# Side-chain swaps in a minibinder against the flavin reductase RutF

The target is the NADH-FMN oxidoreductase RutF from Bauldia, of the flavin reductase (DIM6/NTAB) family.

Target sequence: MGVMSTALAAVDLDDMPHDFRLAMRNLAAGVSIVTTGEGRGRAGLTATSVNSLSIDPPCLLVCIGRASGTLAALQKNRSFGVSVLDAGQQAIAERFAGNGGQHGAARFNGFDWTTGVTGAPLAEGALSAFDCTLETLVEWHSHAIVVGRVRSVHTNEGAAPLTYWRGGYGSFDPQAG

Starting binder: SVLDKEDIEIFLDVLKEIVLEELYPYIRRAIKAEKNPTADELIEYAAFFFDVDFSEEDIKRIKELIEEHR

All structures and changes in binding described here come from computation, not from experiment.

## Candidate 1: F50V

The starting binder is our first baseline, the design to beat. Its F50, in helix 3, rests against target S142. What happens with valine there?

Prediction: The swap is predicted to be very harmful. The model finds no reliable pose, which suggests that valine is too short to replace the ring.

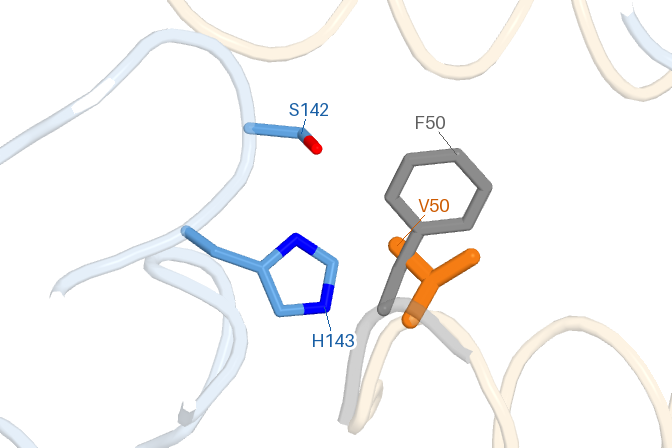
F50V beside target S142 and H143, with the old side chain gray, the new one orange and target residues blue. Each close-up shows one of several predicted models, with close polar atoms joined by dashes; some don't hold up in repeat predictions, and the text doesn't count them.

## Candidate 2: F48H

Also in helix 3, binder F48 lies against target T48 and Y164. How does histidine, another ring, compare?

Prediction: This candidate is less likely to bind, by the model. Its placement is uncertain, but a smaller, more polar ring probably suits this patch less well.

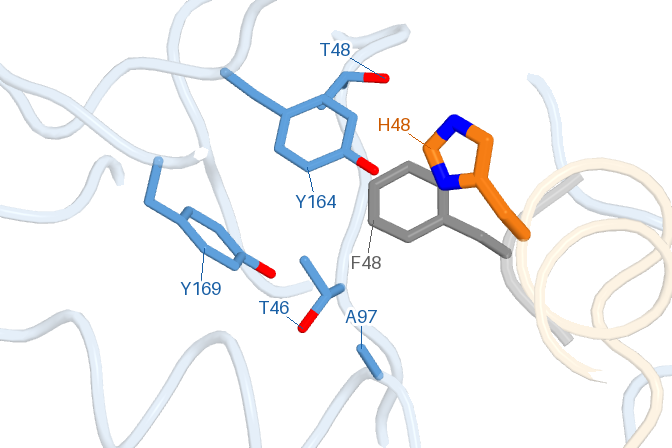
F48H among target T48, A97 and Y164.

## Candidate 3: F50Q

What if binder F50, which contacts target S142, becomes a flexible, polar glutamine?

Prediction: Predicted affinity falls sharply, and no dependable pose emerges. Together with valine, this points to a need for a broad aromatic surface.

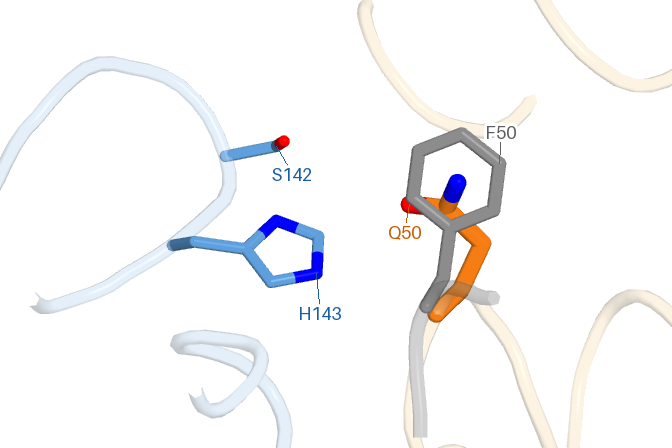
F50Q near target S142 and H143.

## Candidate 4: E34I

Binder loop residue E34 touches and hydrogen-bonds to target H18, and forms a salt bridge with target R21. What does isoleucine do here?

Prediction: Binding becomes far less likely, by the model. The complex cannot be placed with confidence; presumably it matters that a hydrocarbon side chain can make neither polar interaction.

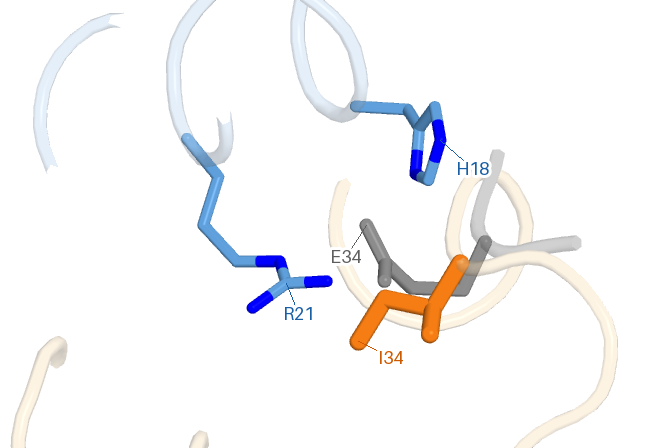
E34I with target H18 and R21.

## Candidate 5: A33G

In binder helix 2, A33 sits against target P17. What follows when glycine takes its place?

Prediction: Predicted affinity drops steeply, leaving no trustworthy pose. Glycine removes the methyl group that met P17 and may also loosen the helix.

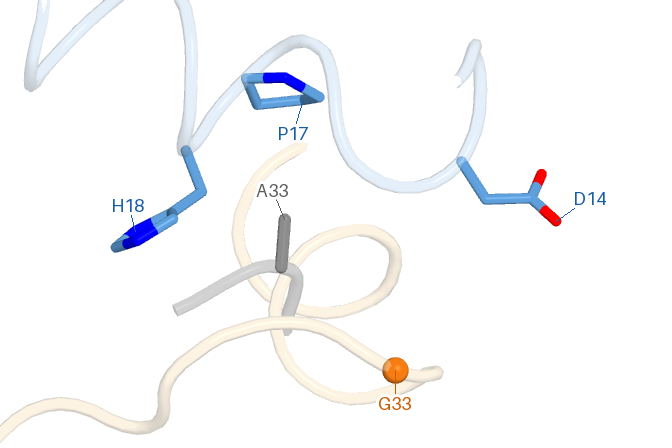
A33G laid onto the baseline's pose, near target D14, P17 and H18.

## Candidate 6: D51N

Binder D51, in a loop, nestles among target L45, G65 and S68 and hydrogen-bonds to the G65 backbone. How does its neutral counterpart, asparagine, fare?

Prediction: The swap is predicted to be helpful, and D51N joins the baseline. N51 keeps the same contacts. Elsewhere, binder F50 now reaches target H143 and binder E56 meets target G101, while binder E44 loses its hydrogen bond to target Y164. A neutral amide may be easier than a charge to tuck beside L45.

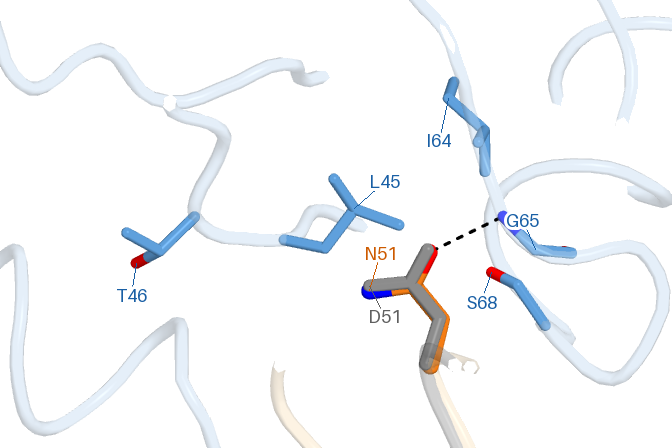
D51N among target L45, G65 and S68.

## Candidate 7: A33R

Suppose binder A33, against target P17, grows into a long, positive arginine. What is the effect?

Prediction: By the model, this candidate is much less likely to bind. R33 touches target P17 and D14 and hydrogen-bonds to the D14 backbone. However, binder R29 loses its hold on target P17 and the L13 backbone, and binder F50 leaves target H143. With glycine also unfavorable, alanine seems to be about the size that fits.

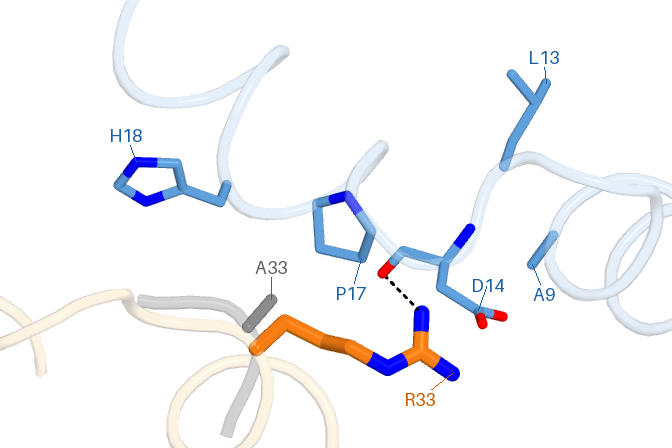
A33R near target L13, D14 and P17.

## Candidate 8: A30L

Binder A30, in helix 2, only grazes target P17. What would a larger leucine change?

Prediction: Predicted affinity falls a long way. L30 does settle against P17, and binder E44 regains its bond to target Y164. Yet binder R29 lets go of target L13 and P17, and binder F50 of target H143. The added bulk may shift the binder away from other contacts.

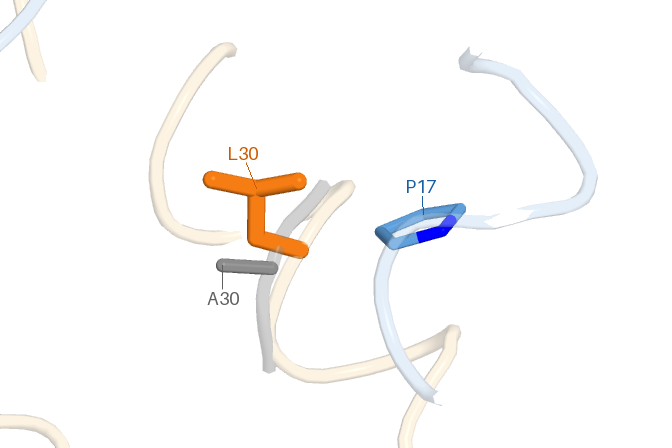
A30L beside target P17.

## Candidate 9: E34R

Binder E34 now lies against both target H18 and R21, with its hydrogen bond and salt bridge intact. What comes of reversing its charge?

Prediction: Arginine is predicted to be very harmful. R34 still touches R21, but positive now faces positive, and repulsion is the likely cost. The H18 interactions disappear, as do binder R29's contacts with target L13 and P17.

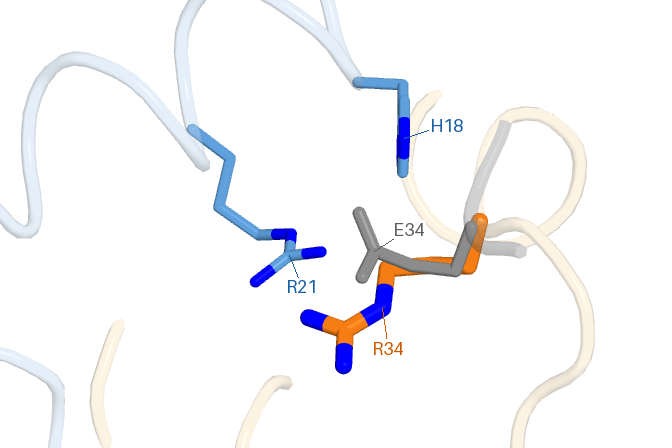
E34R with target H18 and R21.

## Candidate 10: E34D

Aspartate keeps the charge of binder E34 on a chain one carbon shorter. How does it serve as a partner for target H18 and R21?

Prediction: Predicted affinity falls. D34 retains the salt bridge to R21 but no longer engages H18, so glutamate's length appears necessary to reach both.

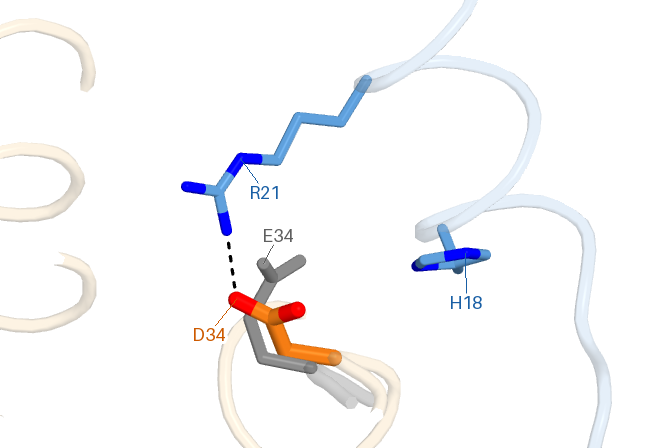
E34D next to target H18 and R21.

## Candidate 11: L23V

Binder L23, in helix 2, leans on target R66 and A67. What happens when it is trimmed to valine?

Prediction: Predicted affinity rises, making D51N/L23V the baseline. V23 keeps both partners, and binder V19 now contacts target A67. The smaller side chain may let the neighboring loop come closer.

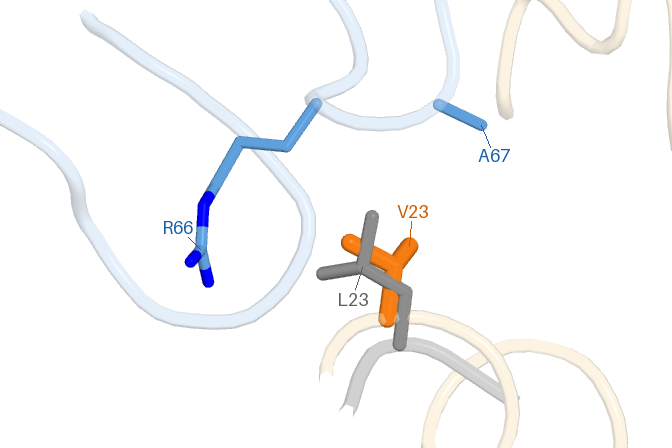
L23V beside target R66 and A67.

## Candidate 12: E34R

With V23 in place, binder E34 still bonds to target H18 and pairs with target R21. How does arginine behave on this baseline?

Prediction: The candidate is again far less likely to bind, by the model. This time there is no reliable pose, though repulsion from R21 remains a plausible cause.

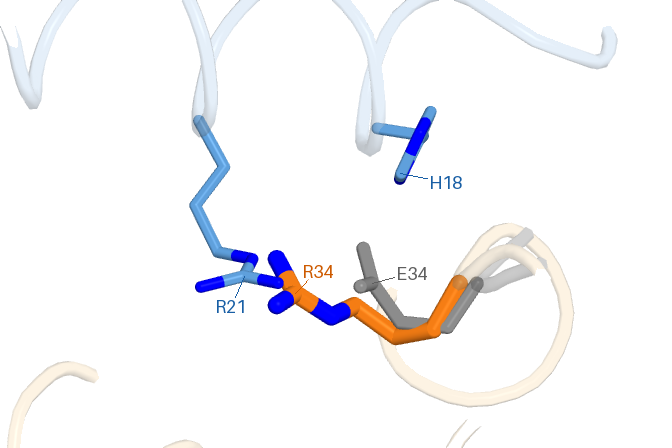
E34R overlaid on the baseline's pose, with target H18 and R21.

## Candidate 13: E22M

Binder E22, in helix 2, formed a salt bridge with target R66 in the starting design but now only brushes it. What does nonpolar methionine bring?

Prediction: The swap is predicted to be highly harmful, and the model cannot settle on a pose. So faint a contact does not explain this, although longer-range attraction to R66 might contribute.

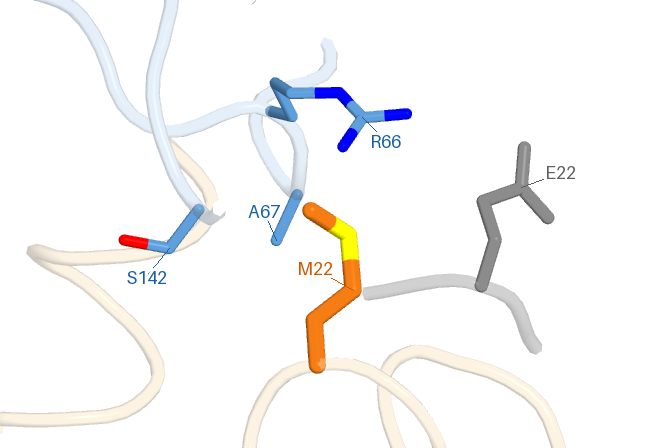
E22M laid onto the baseline's pose, near target R66, A67 and S142.

## Candidate 14: D53W

Binder loop residue D53 forms a salt bridge with target R107, hydrogen-bonds to the backbone of target G69 and touches target H103. How does a broad tryptophan compare?

Prediction: Predicted affinity falls heavily. W53 spreads over target L45, S68, H103 and R107 and bonds to the backbone of target A97. The salt bridge and G69 bond are gone, and binder V23 leaves target A67. The new surface apparently cannot repay the lost polar pairings.

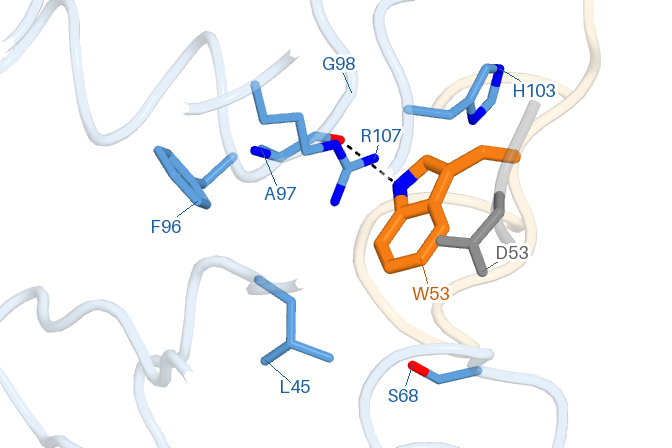
D53W among target L45, S68, A97, H103 and R107.

## Candidate 15: L20P

Binder L20 sits in a loop, at the edge of contact with target R66. What results from a rigid proline here?

Prediction: Binding is more likely, by the model, and the baseline becomes D51N/L23V/L20P. P20 rests on target A67, which binder V23 no longer touches. Proline may hold the loop in a shape that suits this surface.

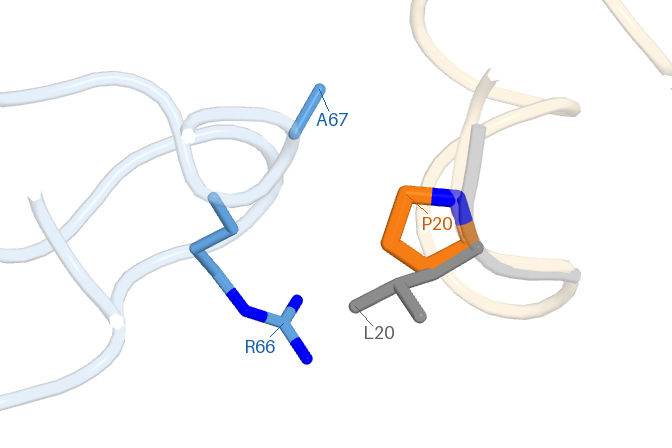
L20P near target R66 and A67.

## Candidate 16: N51L

Binder N51 lies among target L45, G65 and S68, hydrogen-bonded to the G65 backbone. What about leucine, similar in size but nonpolar?

Prediction: Leucine is predicted to be very harmful. L51 keeps those neighbors and adds target I64, but loses the hydrogen bond. Binder F48 and F50 part from target A97 and H143, respectively, and binder E56 loses its backbone bond to target G101. Both aspartate and asparagine bond to G65, suggesting that this link helps position the binder.

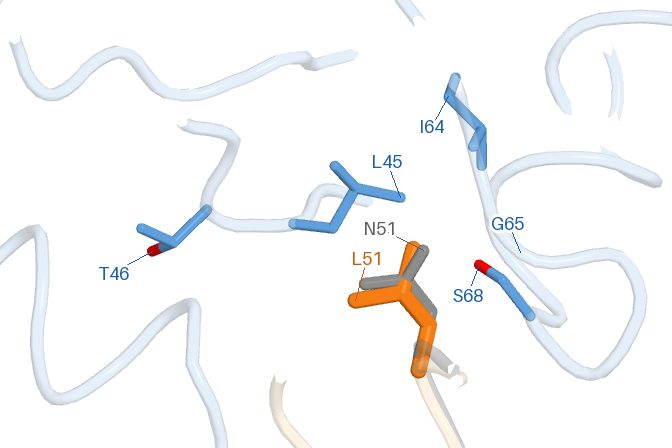
N51L among target L45, I64, G65 and S68.

## D51N/L23V/L20P and what the target wants

The best design overall carries D51N/L23V/L20P, and its predicted affinity is far above that of the starting binder.

Final sequence: SVLDKEDIEIFLDVLKEIVPEEVYPYIRRAIKAEKNPTADELIEYAAFFFNVDFSEEDIKRIKELIEEHR

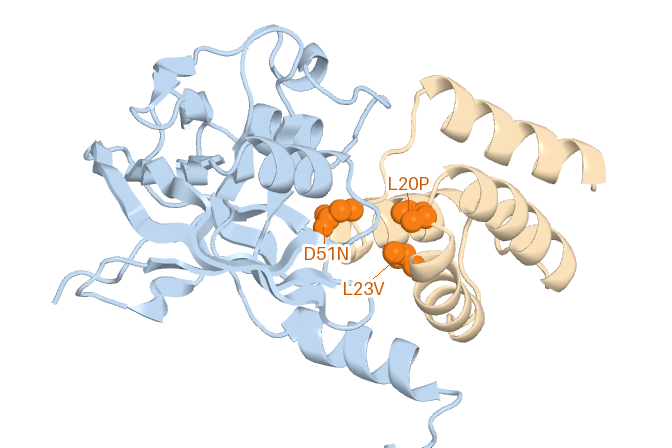
The whole final complex, with the target pale blue, the binder pale orange and side chains that differ from the start as orange spheres.

In this confidently modelled interface, the predictions favor phenylalanine at binder position 48, against target T48, A97 and Y164, and at 50, against target S142 and H143. Binder Y26, K35, Y45 and F49 also make contact, but were not varied.

They also favor closely matched polar groups on the binder: glutamate at 34 to span target H18 and R21, neutral asparagine at 51 to bond to target G65, and aspartate at 53 for target G69 and R107. Near target R66 and A67, they prefer the binder's compact P20 and V23, with E22 retained. Beside target P17, they prefer alanine at binder positions 30 and 33.

The predictions argue against smaller or more polar replacements for F48 and F50, bulk at 30 or 33, glycine at 33, a positive charge facing target R21, and trading a matched polar group for hydrophobic surface, even when that adds contacts.